Scientist: A loop glutamate on the target sits cradled by the antibody's CDR-H2. The target is the molybdopterin synthase sulfur carrier subunit from Pseudomonadota: MLRVLFFGRIREELGCAHLSLEHDESTADLERLQQELVAANSEKWAQVLSADNIIRAVNQQVAQGNVALCDGDEVAFFPPVTGG

The starting Fv has these heavy (HC) and light (LC) chains, each numbered sequentially: VH: QVQLQESGPGLVKPSQTLSLTCSFSGFSFTSNGIEVGWIRQPSGKGLEWLAYIYLRGSTPYNPSLKSRLTISKDTSKNQVSLKITSVTAADTAVYFCARALNNAVDYWGQGTLVTVSS VL: DIQMTQSTSSLSASVGDRVTITCRASQRLDGDVAWYQQKPGKAVKLLIYYTSWLQSGVPSRFSGSGSGTDYTLTISSLQQEDFATYFCQQHENDIWTFGQGTKLEIK

Predicted starting complex, target first:
Amino acid sequence: MLRVLFFGRIREELGCAHLSLEHDESTADLERLQQELVAANSEKWAQVLSADNIIRAVNQQVAQGNVALCDGDEVAFFPPVTGG
Amino acid sequence: QVQLQESGPGLVKPSQTLSLTCSFSGFSFTSNGIEVGWIRQPSGKGLEWLAYIYLRGSTPYNPSLKSRLTISKDTSKNQVSLKITSVTAADTAVYFCARALNNAVDYWGQGTLVTVSS
Amino acid sequence: DIQMTQSTSSLSASVGDRVTITCRASQRLDGDVAWYQQKPGKAVKLLIYYTSWLQSGVPSRFSGSGSGTDYTLTISSLQQEDFATYFCQQHENDIWTFGQGTKLEIK
């Protein structure tokens, strides 16, 4: 299982603070995980999660580009540090 | 339109295995993050979560009941099934099939009453 | 394990009244609280998710609020069809916990 966390304005725009997803080939990296989140939800999720300035972290480490995910990983989405 | 329909035995004798099937329509197990499972309500009492199953087969169970529960799915038939072993009168309840997305149960079946009695 | 407590088991009110139903968590939550309506002979219905988000098709007289350990469901102008039992629910680490329910009776 992967644990996904949403913070700040992202949390409020999605109406979701956290959720769990299964870890498999469909969530094997950060880009695939984002595609699964969008596929399960409304177009609002695509708009919010595709913003260029969203900060993504895996196990409390900010991700640069596409990062592989392991079972048990925690993935977090933050708004930009300078505000919105 | 999303629909969930429970099918169960109505009456089960103590010590037997209770088997329930949920048939659903209006969605399929094609997206990660959708859960289908079971919640029960004894007469005049609150709601108790039993189990959910994910698309890839992960099966969270209520820890207090886990040793007696088995949840399974048949994706080709859009069905989810629950077995409860060694039933007693305490297992008498209305059993709901439920779909969850984003930490909320957004669709419920009508419920099916199961009575455990001699 | 997080417990959800609805201290009021039954509540009576008249059509047109403003009604508030409360739910307390045993620990602070991050706002993933949902509210459900159960009527005899009908499927349970999701009203509110993420504390205050109204589910599609739910009348606007229903609203939710709260933070930390304290959460409320409000019906701004009670209607005859609002006779039902109301449950709160939280989700943490794949464990689902419901409140005991508050039965709303119309005078």
């Amino acid at each position: 299982m992967l644990r996904v966390l949403f913070f700040g304005r992202i949390r409020e725009e999605l109406g979701c603070a956290h959720l769990s997803l299964e870890h498999d080939e469909s969530t094997a990296d950060l880009e695939r995980l984002q595609q699964e989140l969008v596929a399960a939800n409304s177009e609002k999720w695509a708009q919010v999660l595709s913003a260029d300035n969203i900060i993504r972290a895996v196990n409390q480490q900010v991700a640069q580009g596409n990062v592989a995910l392991c079972d048990g990983d925690e993935v977090a989405f933050f708004p930009p540090v300078t505000g919105g | 339109q999303v629909q969930l329909q429970e099918s169960g035995p109505g009456l089960v004798k103590p010590s037997q295995t209770l088997s329930l099937t949920c048939s659903f329509s209006g969605f399929s197990f094609t997206s990660n993050g959708i859960e289908v499972g079971w919640i029960r309500q004894p007469s005049g009492k609150g709601l108790e979560w039993l189990a959910y199953i994910y698309l890839r087969g992960s099966t969270p169970y209520n820890p207090s009941l886990k040793s007696r529960l088995t949840i399974s799915k048949d994706t080709s038939k859009n069905q989810v099934s629950l077995k409860i072993t060694s039933v007693t009168a305490a297992d008498t309840a209305v059993y709901f099939c439920a779909r969850a997305l984003n930490n909320a149960v957004d669709y419920w079946g009508q419920g099916t009453l199961v009575t455990v009695s001699s | 394990d997080i417990q959800m407590t609805q201290s009021t088991s039954s509540l009576s009110a008249s059509v047109g009244d403003r009604v508030t139903i409360t739910c307390r968590a045993s620990q602070r939550l991050d706002g993933d609280v949902a509210w459900y309506q159960q009527k005899p002979g009908k499927a349970v219905k999701l009203l509110i998710y993420y504390t205050s988000w109204l589910q599609s098709g739910v009348p606007s007289r229903f609203s939710g609020s709260g933070s930390g350990t304290d959460y409320t469901l409000t019906i701004s102008s009670l209607q005859q069809e609002d006779f039902a039992t109301y449950f709160c629910q939280q989700h943490e680490n794949d464990i689902w916990t419901f409140g005991q329910g508050t039965k709303l009776e119309i005078k």

Colleague: That glutamate is Glu22. Nothing here is assayed; structures and effects on binding are all model predictions. Each variant is built on and compared with the reference, the best design so far. Antibody residues carry HC or LC, and the rest are the target's.

Scientist: What happens with HC p.Asn32Ser + LC p.Trp53Arg?

Colleague: It underperforms badly in silico. In the reference, HC Asn32 in CDR-H1 lies against Leu21, Glu22 and Glu36 and hydrogen-bonds to the Glu22 backbone, while LC Trp53 in CDR-L2 covers Glu13, Leu14 and Gly15. The variant cannot be placed reliably, and neither replacement can be blamed alone.

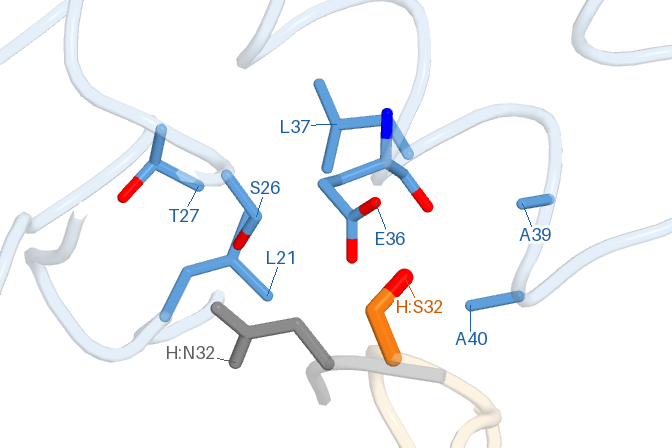
HC p.Asn32Ser is overlaid on the reference pose near Leu21 and Glu36, with the old side chain gray, the new one orange and target residues blue. Here and below, any dashes link polar atoms that lie close in one sampled model; the text follows the consensus of the predictions, so the two can differ.

Scientist: And HC p.Asn32Met by itself?

Colleague: The antibody is far less likely to bind, by the model, and finds no dependable orientation. Methionine is longer and lacks the amide, which suggests that this spot suits a compact hydrogen-bonding group.

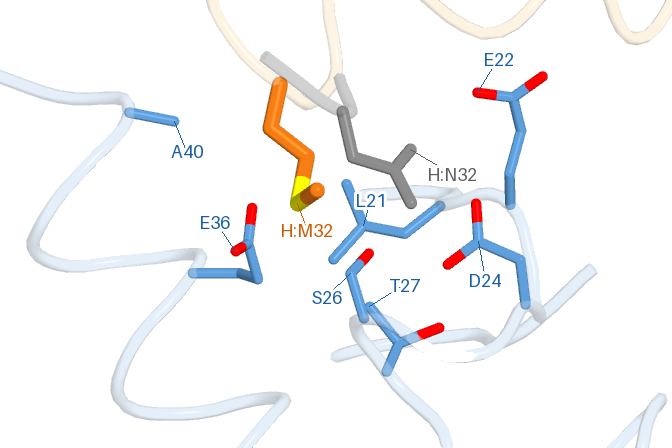
HC p.Asn32Met is shown among Leu21, Glu22, Asp24 and Glu36.

Scientist: What about HC p.Tyr54Gly, in CDR-H2?

Colleague: That is predicted to destabilize the complex severely. The tyrosine rests against Met1 and Glu22, and with glycine no convincing arrangement emerges. Removing the ring probably costs packing and may loosen the loop.

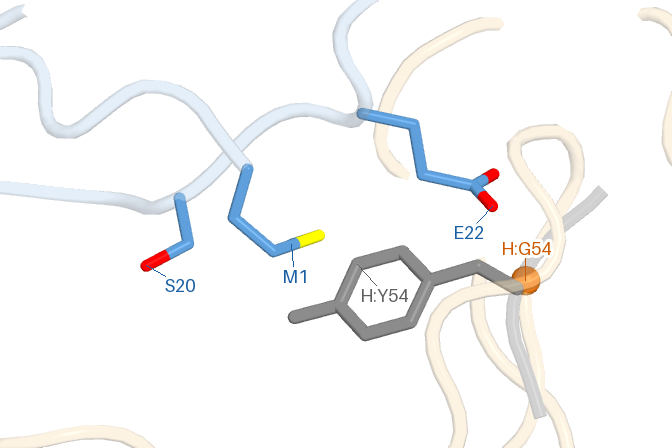
HC p.Tyr54Gly is overlaid on the reference pose beside Met1, Ser20 and Glu22.

Scientist: How does HC p.Asn32Asp + LC p.Tyr50His fare?

Colleague: The modelled interface deteriorates sharply, leaving the new contacts uncertain. Aspartate would bring negative charge near Glu22 and Glu36. LC Tyr50 in CDR-L2 lies across Arg11, Glu12, Gly15 and Cys16 and hydrogen-bonds to Glu12, which a shorter histidine might not reach. Either replacement could be responsible.

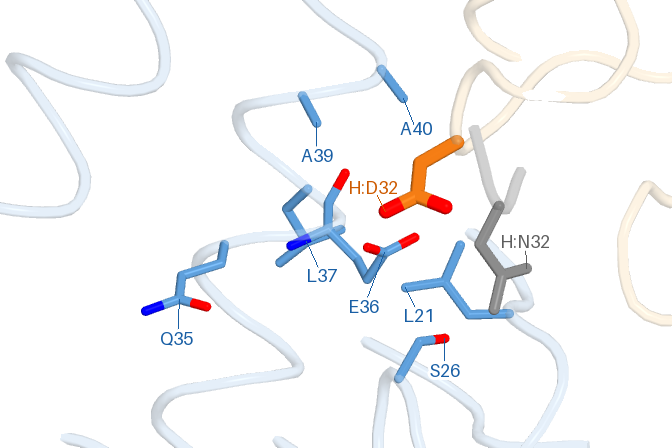
HC p.Asn32Asp is laid onto the reference pose near Leu21, Ser26 and Glu36.

Scientist: And HC p.Tyr54Asn + LC p.Asp30Asn?

Colleague: This pair also underperforms heavily in silico, with no trustworthy placement. The ring against Met1 and Glu22 is gone again. However, LC Asp30 in CDR-L1, which touches Ala17 and hydrogen-bonds to His18, loses its charge too, so the causes are mixed.

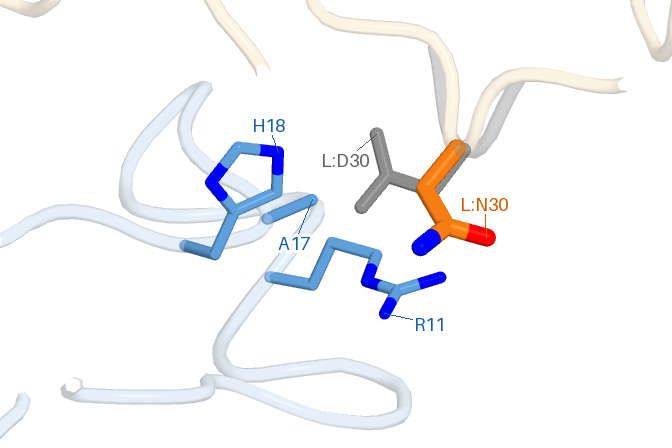
LC p.Asp30Asn is overlaid on the reference pose with Arg11, Ala17 and His18.

Scientist: What of HC p.Asn32Val + HC p.Tyr54Asn?

Colleague: By the model, binding becomes much less likely, and the geometry is unresolved. Valine cannot make the amide's hydrogen bond, and asparagine offers less surface than tyrosine. Both plausibly weaken the hold around Glu22.

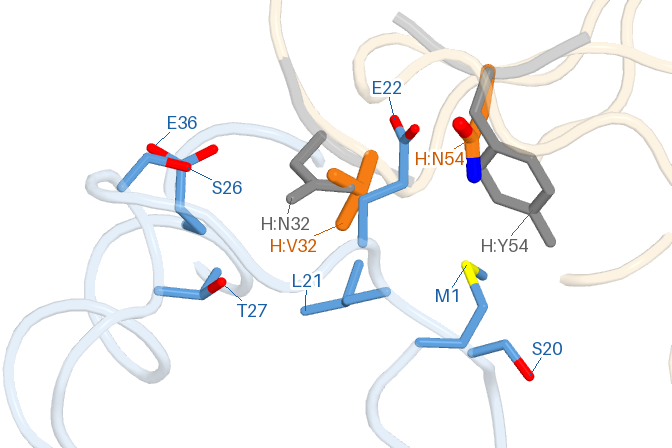
HC p.Asn32Val + HC p.Tyr54Asn are laid onto the reference pose around Met1, Leu21, Glu22 and Glu36.

Scientist: What does HC p.Gly57Leu do?

Colleague: It is predicted to destabilize the complex greatly. HC Gly57 belongs to the CDR-H2 stretch whose backbone hydrogen-bonds to Glu22. The variant has no reliable structure to inspect, but glycine may permit a turn that leucine would strain.

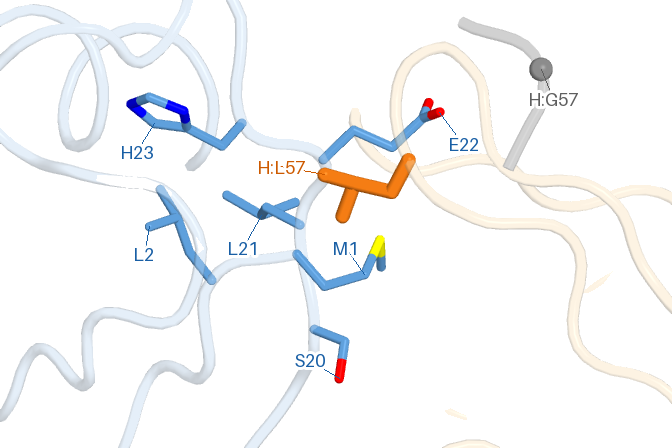
HC p.Gly57Leu is superimposed on the reference pose near Met1, Glu22 and His23.

Scientist: And next door, HC p.Arg56His?

Colleague: In silico it underperforms by a wide margin. HC Arg56 holds Glu22 through its backbone and forms a salt bridge with Asp24. Histidine, shorter and mostly neutral, probably cannot keep that bridge, though its placement is too uncertain to tell.

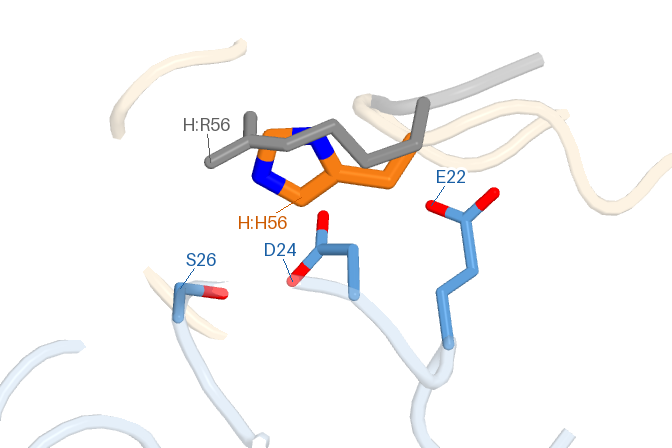
HC p.Arg56His is overlaid on the reference pose beside Glu22, Asp24 and Ser26.

Scientist: How about HC p.Gly33Ile, in CDR-H1?

Colleague: The modelled interface improves, and this variant becomes the reference. Glycine only grazes Ser20 and Leu21, whereas isoleucine nestles against Leu19, Leu21, Leu37 and Ala40. Covering that hydrophobic patch likely explains the gain. Meanwhile, HC Asn32 trades its bond to the Glu22 backbone for hydrogen bonds to Asp24 and Ser26.

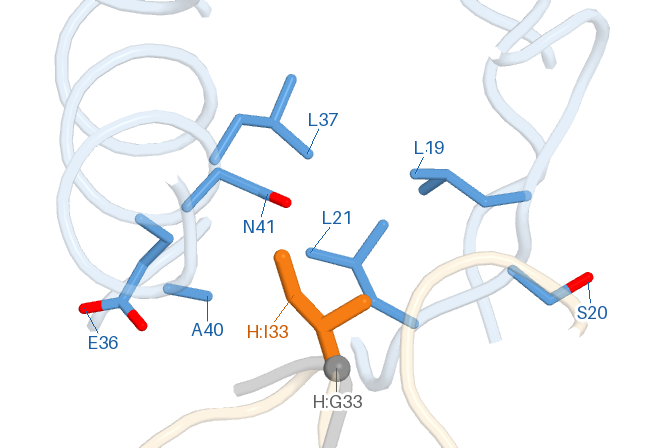
HC p.Gly33Ile is shown with Leu19, Leu21, Leu37 and Ala40.

Scientist: What comes of HC p.Leu55Ser?

Colleague: It outperforms the reference in silico and is carried forward. Either residue hydrogen-bonds to Glu22 through the CDR-H2 backbone, so the local contacts don't explain the result. Elsewhere, HC Asn32 regains its bond to the Glu22 backbone, and in CDR-L3, LC Glu92 meets His18 and LC Asp94 forms a salt bridge with Arg3. The antibody may sit a little differently.

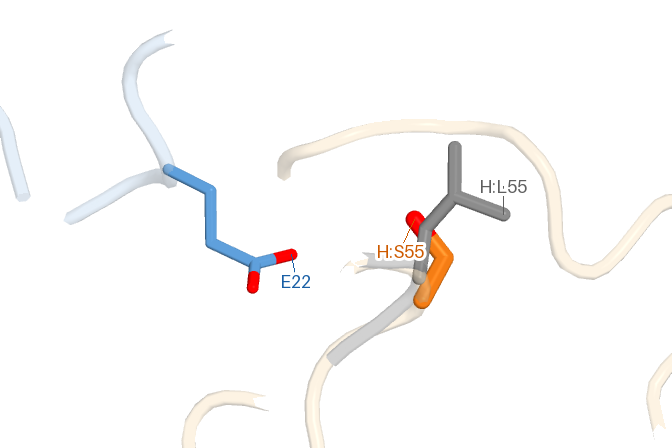
HC p.Leu55Ser is shown beside Glu22.

Scientist: What does HC p.Asn32Met do on this background?

Colleague: The modelled interface deteriorates, so asparagine stays. Methionine leans on Glu22, Thr27 and Glu36 but gives up the hydrogen bonds to Asp24, Ser26 and the Glu22 backbone. The new CDR-L3 contacts also vanish, as does that of HC Ile33 with Leu19. Packing apparently cannot replace this polar network.

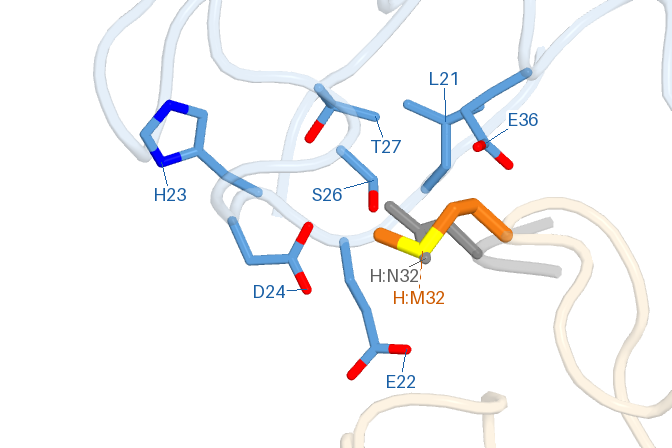
HC p.Asn32Met appears among Glu22, Asp24, Ser26, Thr27 and Glu36.

Scientist: And HC p.Ile33Asp?

Colleague: That variant is far less likely to bind, by the model. The reference isoleucine sits against Leu19 and Ala40, while aspartate yields no credible complex. Burying a charge in a hydrophobic patch is presumably too costly.

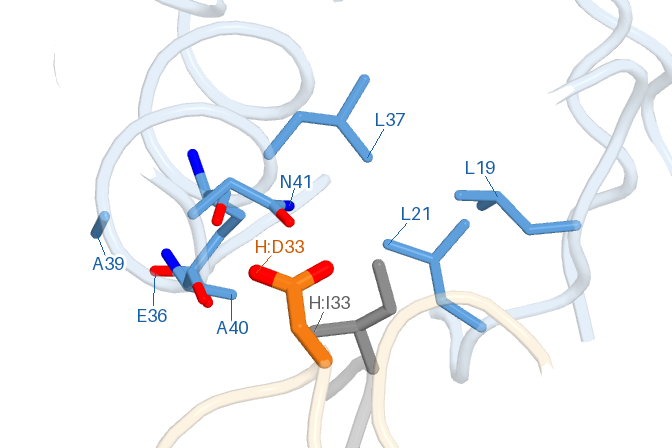
HC p.Ile33Asp is laid onto the reference pose amid Leu19, Leu21, Leu37 and Ala40.

Scientist: What about HC p.Arg56Lys + LC p.Asp30Gln?

Colleague: Together they are predicted to stabilize the complex, and both enter the reference. Lysine keeps the Asp24 salt bridge and the backbone bond to Glu22. LC Asp30 by now only brushes Arg11, Ala17 and His18, whereas the longer glutamine hydrogen-bonds to Arg11. HC Asn32 adds contacts with Glu22, Thr27 and Glu36, although HC Ile33 leaves Leu19. Neither replacement can take sole credit.

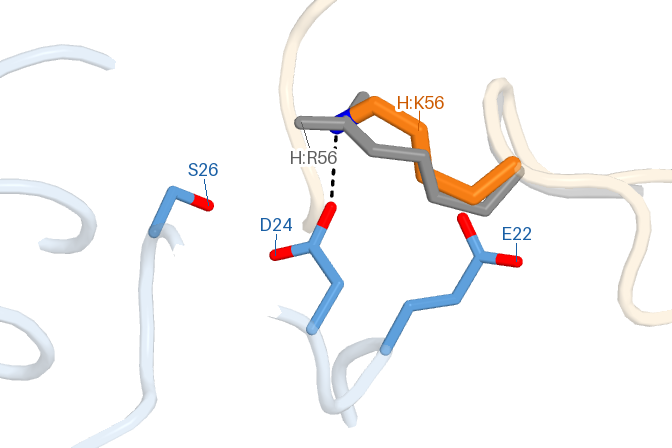
HC p.Arg56Lys is shown with Glu22, Asp24 and Ser26.

Scientist: How does HC p.Thr30Arg + HC p.Asn103Leu compare?

Colleague: It underperforms greatly in silico. HC Thr30 in CDR-H1 scarcely reaches Glu36, and arginine finds no lasting partner. In CDR-H3, HC Asn103 hydrogen-bonds to the His18 backbone, while leucine merely rests against His18 and Leu19. The LC Asp94 bridge to Arg3 disappears too. Those polar losses may matter, but the replacements aren't separated.

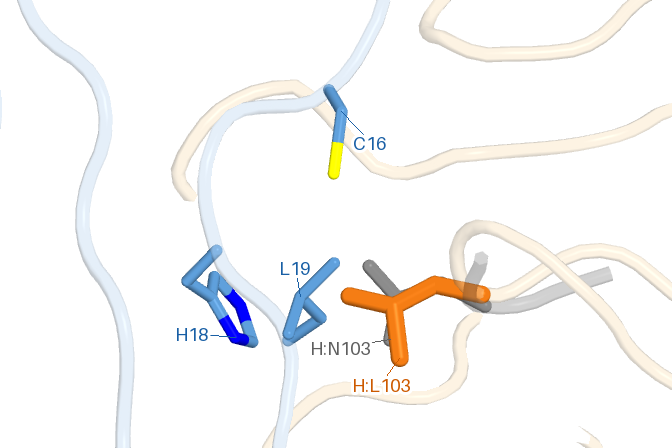
HC p.Asn103Leu is shown near Cys16, His18 and Leu19.

Scientist: And HC p.Ser31Asp + LC p.Tyr49Met?

Colleague: The modelled interface deteriorates drastically, with no clear binding mode. HC Ser31 in CDR-H1 only skims Glu36 and Ala40, and the framework residue LC Tyr49 hardly meets Gly15, so lost contacts explain little. Aspartate might repel Glu36, or the tyrosine might support neighbouring loops.

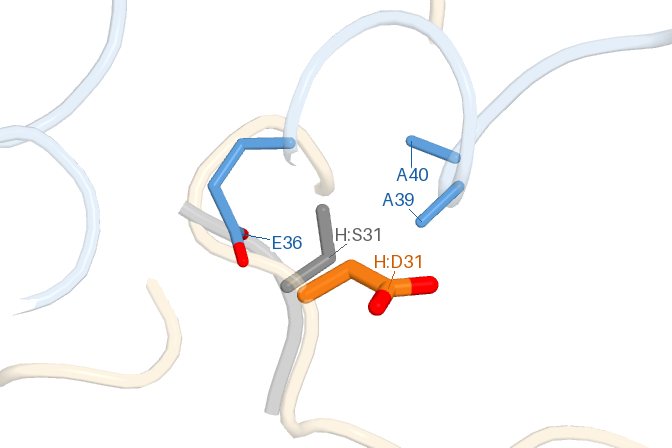
HC p.Ser31Asp is shown beside Glu36, Ala39 and Ala40.

Scientist: Which design ranks highest overall?

Colleague: The one with HC p.Gly33Ile + HC p.Leu55Ser + HC p.Arg56Lys + LC p.Asp30Gln, which far outperforms the start in silico and has a confidently modelled interface: VH: QVQLQESGPGLVKPSQTLSLTCSFSGFSFTSNIIEVGWIRQPSGKGLEWLAYIYSKGSTPYNPSLKSRLTISKDTSKNQVSLKITSVTAADTAVYFCARALNNAVDYWGQGTLVTVSS VL: DIQMTQSTSSLSASVGDRVTITCRASQRLQGDVAWYQQKPGKAVKLLIYYTSWLQSGVPSRFSGSGSGTDYTLTISSLQQEDFATYFCQQHENDIWTFGQGTKLEIK

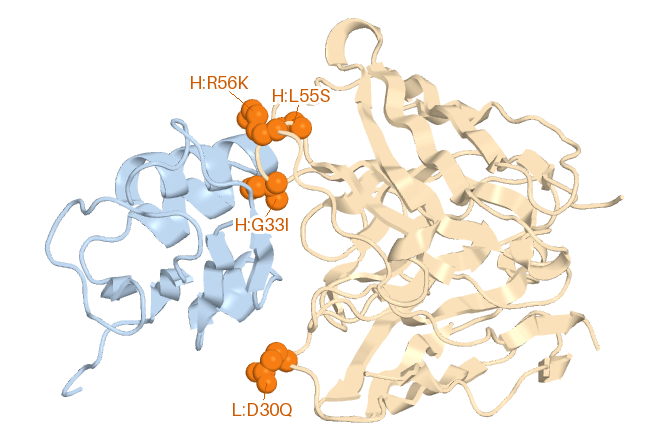
The whole final complex shows the target in pale blue, the antibody in pale orange and the side chains that differ from the start as orange spheres.

Scientist: So what does this target want from a binder?

Colleague: The predictions favor a CDR-H2 backbone wrapped around Glu22, with tyrosine at HC 54, serine over leucine at HC 55, glycine at HC 57 and a long, positive side chain at HC 56 for Asp24. In CDR-H1, they favor a small hydrogen-bonding amide at HC 32 and a hydrophobic residue at HC 33 against Leu21, Leu37 and Ala40.

With less certainty, because the evidence comes from paired replacements, they favor amides at HC 103 and LC 30 and large aromatics at LC 50 and LC 53. They argue against methionine at HC 32, a buried acid at HC 33, removing the ring at HC 54, losing the charge at HC 56, bulk at HC 57 and, tentatively, new acidic residues near Glu36.